Substitutions in a minibinder against hypoxanthine phosphoribosyltransferase

The target was hypoxanthine phosphoribosyltransferase.

Target sequence: MRETDLGADLESVLITKEEIDAKLEELAAKIDAAYADKELLLVGVLKGAVMVMADLARALSSPVTMDWMAVSSYGAGTQSSGVVRILKDLDVDIKGRHVLIVEDIIDSGLTLSWLLSNLGSREPASIRVCTLLRKPDAAKVDIDVEWVGFDIPNEFVVGYGLDYAEKYRNLPFVGTLAPHVYSD

Starting binder sequence: SDELLSEEQRELIIETAEILEQYFGDRMTPEERRILRRILRRVESGSATESDRHEFFDAFKRVVMRR

Here is the predicted structure of the unmutated complex.
């Protein structure tokens, strides 16, 4: 899907495909160095992290394994309810494993904070976080994120796995939506 | 035991399969497509089980990791 296919719905392109690709190569090199001689398990949260997980995994030089979680909350999401349900847990035992959580975006940090606490209680050898995007101005908790692709303004973003109402997820870039698309 | 999936778990598989087809469809082998189609039919009929979920996500991981 190209930028011009969106017409007036797209307000701007915030991060181009080329910028994402270059950033993922940079992050992959840092992660390869940090996990030299260690077996790395990548953990992603469905569904938004699929693109960044796939592209990062292919950019890494070391062999990695991959697993996924899916979580849900009562009502509209984890930020509002604080209750998290596991729809799909990891299939692998992470005790003693080196775990890297890979996120598409961290905004409030509430879901990630829950995930770190839950997975941390399973006694991994290490647990660290990589995110493509972070909204520092939206943060509600303080989380140590080892690798950050881009800090972005607190705006509504879509593309590269990020959706609005199951739309725009397949854009190869990160863009902002015009306000009329998501009116209050 | 091999328990039936909940409605939310079935919805997750349907949505994840749509993403897989949309982004990685050209990377799936004929065998993987056959497996996913069989599992999706069981999901749609309400007969899918935890074993189907494991098999689906095993195929999902292979396709996503393929270069």
């Amino acid at each position: 899907m190209r930028e011009t296919d969106l017409g007036a719905d797209l307000e701007s392109v915030l991060i181009t495909k080329e910028e994402i690709d270059a950033k993922l190569e940079e992050l992959a090199a840092k992660i390869d160095a940090a996990y030299a001689d260690k077996e790395l398990l990548l953990v992603g949260v469905l569904k938004g992290a699929v693109m960044v997980m796939a592209d990062l995994a292919r950019a890494l030089s070391s062999p990695v394994t991959m697993d996924w979680m899916a979580v849900s909350s009562y009502g509209a999401g984890t930020q509002s309810s604080g209750v998290v349900r596991i729809l799909k847990d990891l299939d692998v035992d992470i005790k003693g494993r080196h775990v890297l959580i890979v996120e598409d975006i961290i905004d409030s940090g509430l879901t990630l904070s829950w995930l770190l606490s839950n997975l941390g209680s399973r006694e991994p050898a290490s647990i660290r976080v990589c995110t493509l995007l972070r909204k520092p101005d939206a943060a509600k908790v303080d989380i140590d994120v080892e690798w950050v692709g881009f800090d972005i303004p607190n705006e509504f973003v879509v593309g590269y796995g990020l959706d609005y109402a199951e739309k725009y997820r397949n854009l190869p870039f990160v863009g902002t939506l015009a306000p009329h698309v998501y009116s209050d | 035991s091999d328990e039936l999936l909940s409605e939310e778990q079935r919805e997750l598989i349907i949505e994840t399969a749509e993403i897989l087809e949309q982004y990685f469809g050209d990377r799936m082998t004929p065998e993987e497509r056959r497996i996913l189609r069989r599992i999706l039919r069981r999901v749609e009929s309400g007969s899918a089980t935890e074993s189907d979920r494991h098999e689906f996500f095993d195929a999902f991981k292979r396709v996503v990791m393929r270069r």

Nothing was measured; all structures and outcomes here are computed predictions.

Round 1 made the binder substitutions E15Y and H54S. In helix 1, E15 had formed a salt bridge with target K47 while lying near the like-charged target E166, and in helix 3, H54 had hydrogen bonded to target D91. Predicted affinity was lower, and the starting design remained the parent sequence. Y15 rested against target K47 and E166, while S54 made no lasting contact. Losing either polar interaction could have been responsible.

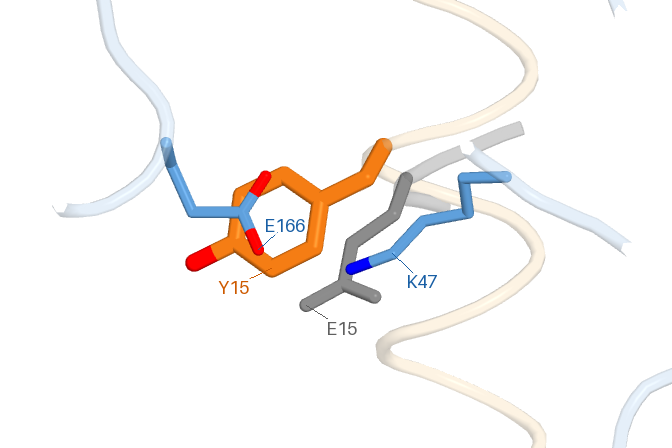
E15Y, with the old side chain in gray, the new one in orange and target K47 and E166 in blue. Each close-up shows one of several predicted models, with close polar atoms joined by dashes; the text goes by what most predictions agree on, which may be fewer bonds.

Round 2 tested H54K alone, replacing the binder's hydrogen bond partner for target D91. The calculation favored it, and K54 entered the parent sequence. The lysine only grazed D91, so direct contacts did not explain the gain, although longer-range attraction to the aspartate may have helped.

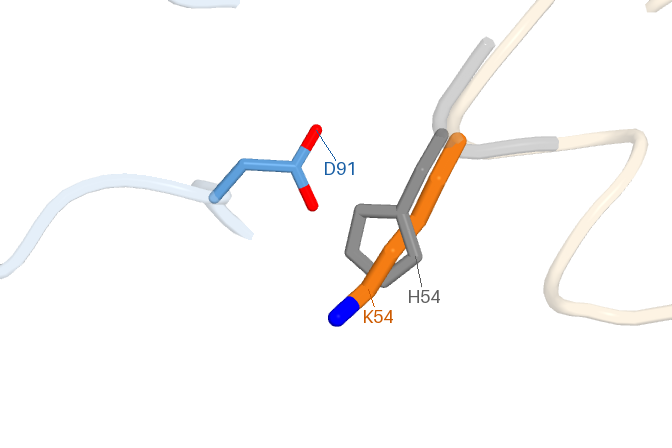
H54K beside target D91.

Round 3 combined E15D and I19M in binder helix 1. E15 had paired with target K47, and I19 had lain against target K47, V50 and R169. The pair was expected to reduce affinity and was dropped. D15 kept the salt bridge and was no longer close to target E166, while M19 met the same residues as the isoleucine. The contacts offered no clear reason for the loss.

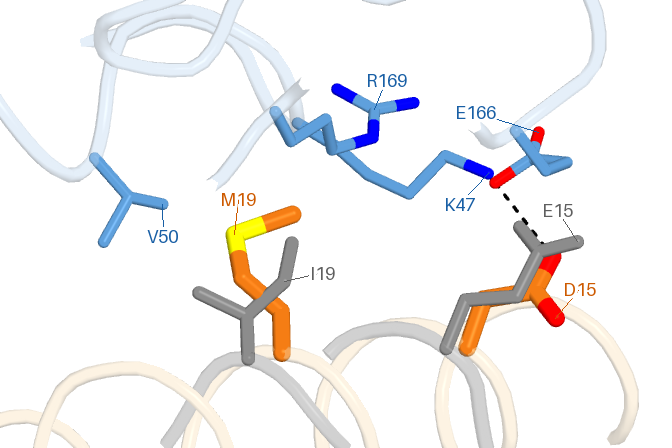
I19M and E15D with target K47, V50, E166 and R169.

Round 4 introduced E8M and F60L. Binder E8, in helix 1, had formed a salt bridge with target R85 and touched target L87; F60, in helix 3, had covered target L46, V50 and W68. This variant was disfavored by the calculation. M8 reached both of the glutamate's partners but had no charge to pair, and L60 retained only W68. Binder Y23 also traded its bonds to the target R169 and N170 backbone for one to target D55. The lost ion pair and reduced hydrophobic coverage were both plausible costs.

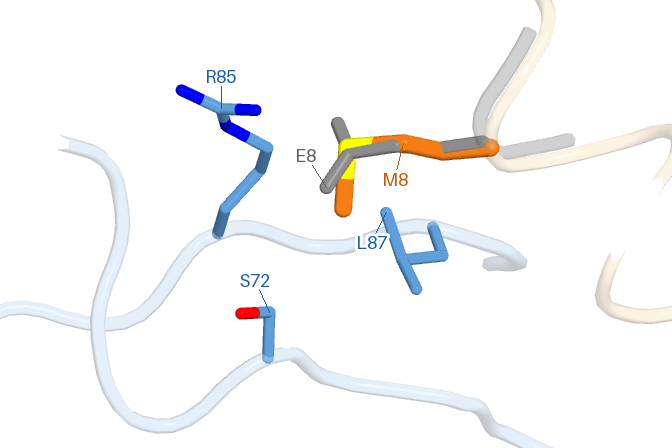
E8M with target S72, R85 and L87.

In round 5, F24Y added a hydroxyl to a binder helix 1 ring that had sat against target V50 and A54. Predicted affinity fell, so the phenylalanine stayed. Y24 touched only A54, binder I19 lost target K47, and binder Y23 lost its bond to the target R169 backbone. This nonpolar patch probably accommodated the hydroxyl poorly.

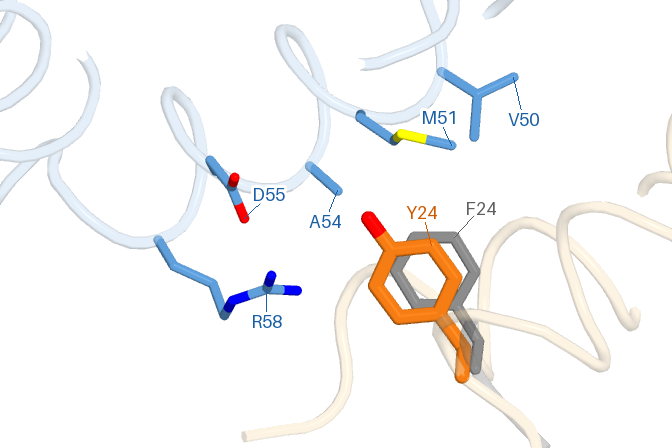
F24Y with target V50, M51, A54, D55 and R58.

Round 6 paired Y23N with V64I. Binder Y23 had touched target M51 and N170 and bonded to the backbone of target R169 and N170. V64, in helix 3, had contacted target A54 and M66, with a backbone hydrogen bond to target R58. Predicted affinity was higher, and both substitutions joined K54 in the parent sequence. N23 kept only M51, while I64 lost the R58 bond but added target W68. Binder Q9 and L12 gained packing against target L87, and binder F24 against M51. Fuller hydrophobic packing may have outweighed the lost hydrogen bonds, though neither substitution was tested alone.

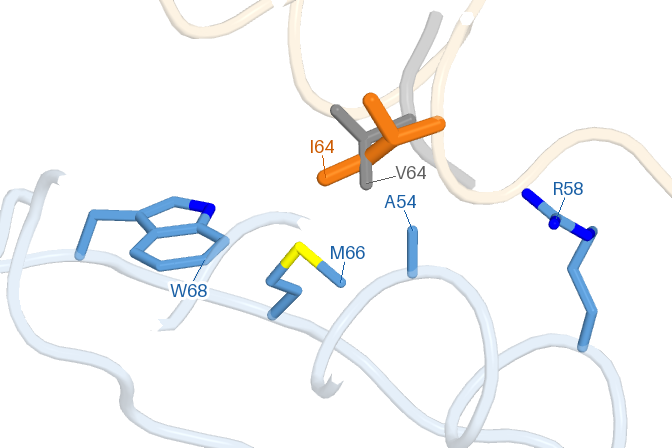
V64I with target A54, R58, M66 and W68.

Round 7 placed S47E in a binder loop, where the serine had made no lasting contact with the target. Predicted affinity was essentially unchanged, and the substitution was not kept. The glutamate also stayed clear of the target, presumably too far away for its charge to matter.

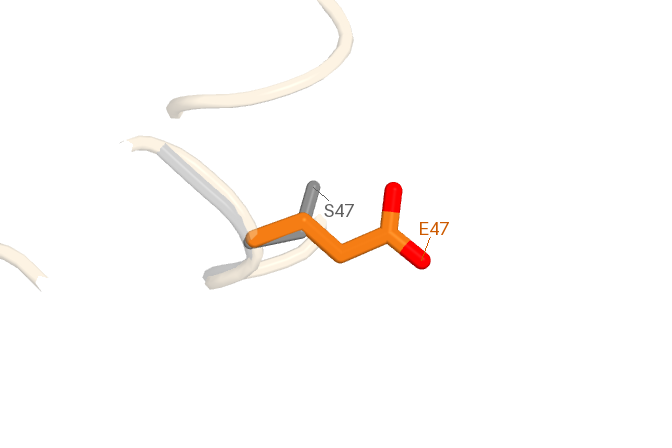
S47E, with no target residue near enough to draw.

Round 8 brought together E15Y and K54R. Binder E15 had been paired with target K47, and K54 had just brushed target D91. The calculation disfavored the combination. Y15 lay against target K47 and R169 and hydrogen bonded to the latter, and R54 formed a salt bridge with D91. However, binder R53 lost its packing against target K88, as did binder I64 against target A54. The new polar contacts apparently did not repay these losses and that of the K47 salt bridge.

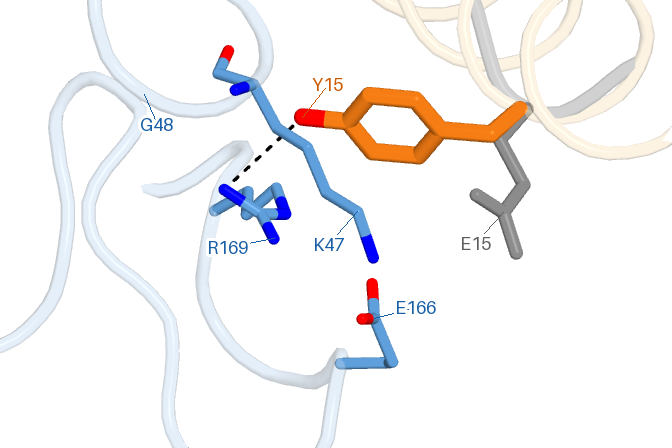
E15Y with target K47, G48, E166 and R169.

Round 9 applied E8Y and E15W to the binder glutamates that had paired with target R85 and K47. Predicted affinity was far lower. The binder could not be placed reliably on the target, so no new contacts could be assigned. Exchanging both charges for bulky rings may have left helix 1 without its anchors.

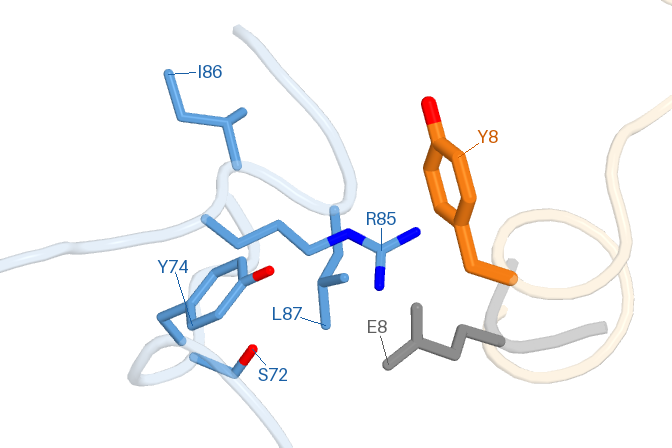
E8Y with target S72, Y74, R85, I86 and L87.

Round 10 tried P30A in binder helix 2, where the proline had not engaged the target. The calculation was indifferent to it, and the parent sequence stood. A30 likewise found no partner, consistent with a position outside the interface.

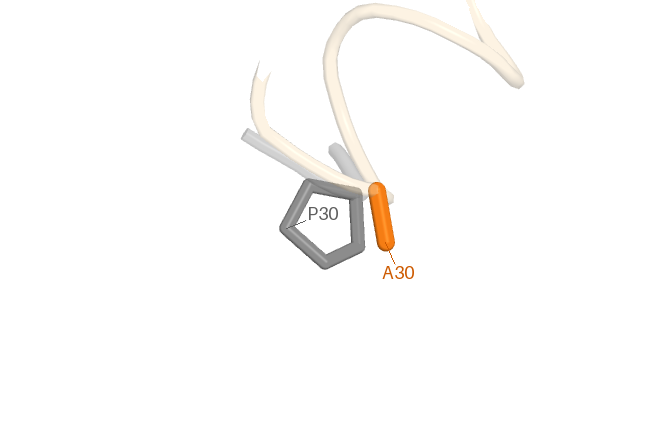
P30A, with no target residue within drawing range.

Round 11 made I64Y and R67Q. Binder I64 had nestled against target A54, M66 and W68, and the terminal R67 had hydrogen bonded to the backbone of target L60. Together they were expected to reduce affinity greatly. Y64 kept those partners, added target V50 and bonded to the V50 and A54 backbone, while Q67 lay against target R58. Binder K61 gained salt bridges to target D67 and D91, but binder L12, F24 and F60 lost target L87, M51 and L46, respectively. The larger ring may have disturbed packing across the interface, although R67Q could also have contributed.

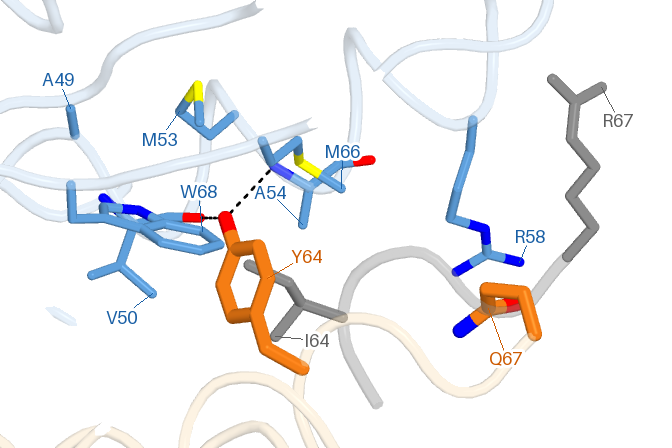
I64Y and R67Q with target V50, A54, R58, M66, W68 and neighbors.

In round 12, R33K exchanged a binder helix 2 arginine that had no stable target partner. Predicted affinity stayed about level, and R33 was retained. K33 made no lasting contact either, which probably explained the neutral result; binder I64 lost target A54 without evident cost.

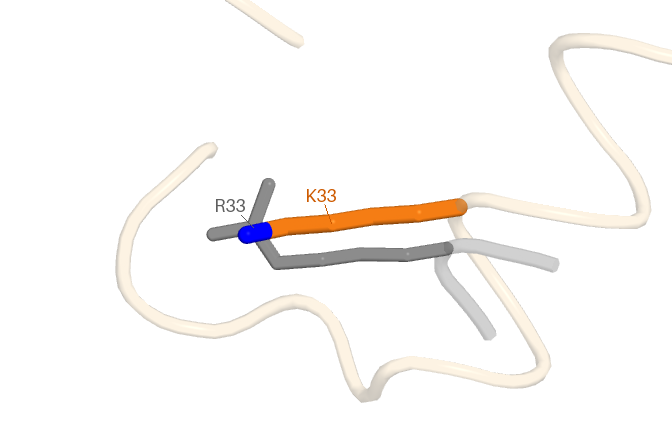
R33K, with no target residue close enough to show.

Round 13 combined F24E with R67M. Binder F24 had covered target V50, M51 and A54, and R67 had bonded to the target L60 backbone. The calculation strongly disfavored this variant. E24 gave up the hydrophobic patch for a salt bridge with target R58, M67 also touched R58, and binder I64 lost target W68. Uncovering the patch was a likely cost, in keeping with F24Y, but its share could not be separated from that of R67M.

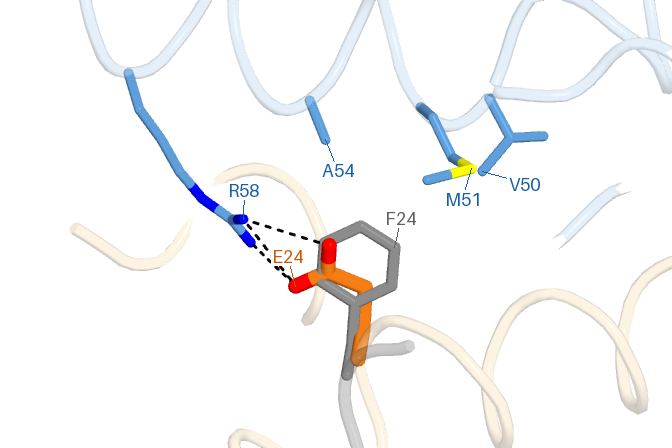
F24E with target V50, M51, A54 and R58.

Round 14 introduced I19Q and R53W. Binder I19 had contacted target K47, V50 and R169; R53, in helix 3, had formed a salt bridge with target D91 while lying against the like-charged target K88. The result was a lower predicted affinity. Q19 kept V50 and R169 and hydrogen bonded to the K47 backbone, W53 touched only K88, and binder I64 lost target W68. A polar group beside V50, or the missing D91 ion pair, may have outweighed any relief of repulsion.

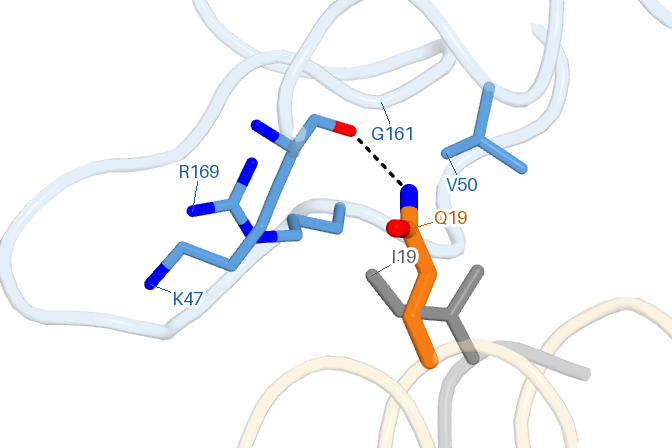
I19Q with target K47, V50, G161 and R169.

Round 15 tested E8Y with R66K. Binder E8 had engaged target R85 and L87, whereas R66, in the tail, had only skimmed target R58. Predicted affinity dropped sharply. Y8 rested on R85 and L87 without a salt bridge, and K66 made a backbone hydrogen bond to R58. Binder Q9 and L12 came away from L87, and binder M65 from target V64. Loosening of helix 1 seemed a likely cause, though R66K could not be excluded.

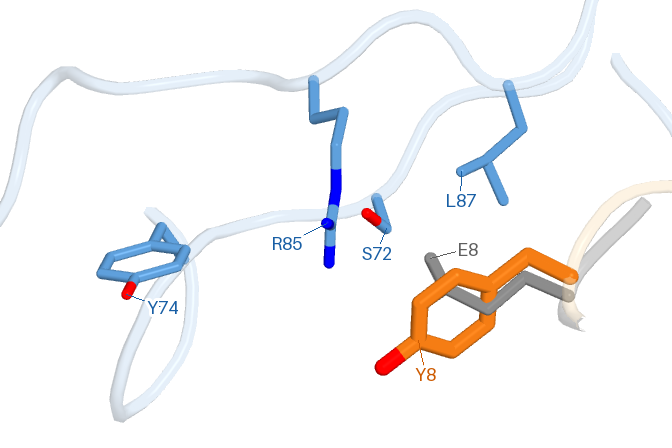
E8Y with target S72, Y74, R85 and L87.

Round 16 made S6K and E8W. The binder loop residue S6 had lightly touched target L87, and E8 had paired with target R85. A large reduction in affinity was expected from this pair. K6 had no lasting partner, and W8 met only L87. Binder Q9 and L12 again lost L87, and binder R53 lost its packing against target K88. A large ring appeared to be a poor replacement for the charge pair, with the effect of S6K unresolved.

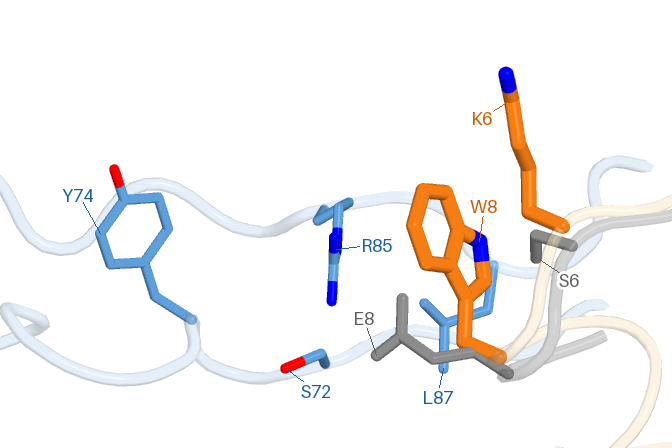
E8W and S6K with target S72, Y74, R85 and L87.

Round 17 paired E8I with F24V. Binder E8 had contacted target R85 and L87, and F24 had spanned target V50, M51 and A54. The variant was disfavored by the calculation and set aside. I8 kept only L87, which binder Q9 and L12 lost once more, and V24 scarcely reached M51 and A54. Valine was probably too short for the patch, and isoleucine could not pair with R85; either could have accounted for the loss.

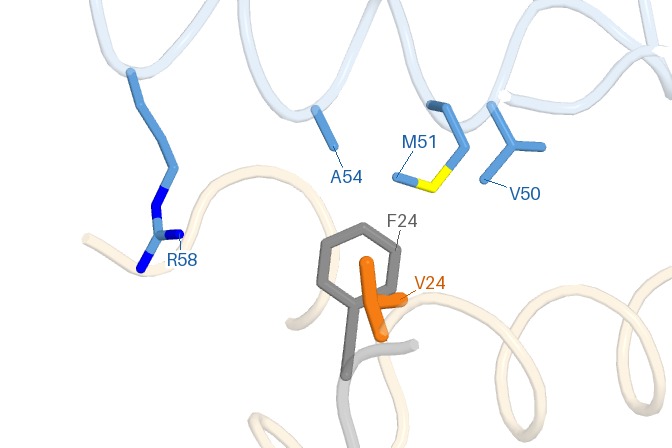
F24V with target V50, M51, A54 and R58.

The best design was the parent sequence from round 6, carrying Y23N, H54K and V64I. Its predicted affinity was far higher than that of the starting design, and its interface was modelled with confidence.

Final binder sequence: SDELLSEEQRELIIETAEILEQNFGDRMTPEERRILRRILRRVESGSATESDRKEFFDAFKRVIMRR

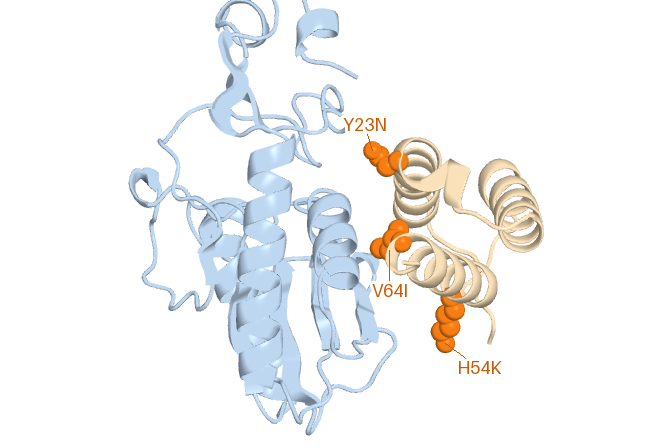
The final complex, with the target in pale blue, the binder in pale orange and side chains that differ from the start as orange spheres.

Overall, the predictions favored a binder that used helices 1 and 3 to cover the nonpolar surface around target L46, V50, M51, A54, M66 and W68. Binder L12, I19, F24, F57, F60, I64 and M65 supplied this packing. Phenylalanine did best at position 24, where even an added hydroxyl was disfavored, and isoleucine at 64 was favored together with the smaller asparagine at 23. Around this core, binder E8, E15 and R53 formed salt bridges with target R85, K47 and D91, respectively, and lysine was preferred to histidine at binder position 54.

The predictions argued against replacing either glutamate, especially E8 with an aromatic residue, and against shrinking F24 or F60, making I19 polar, removing the R53 charge or enlarging I64 to tyrosine, although all of this evidence came from paired substitutions. New hydrogen bonds and salt bridges often failed to compensate when existing packing was lost, and the substitutions at binder positions 30, 33 and 47, away from the target, made little predicted difference.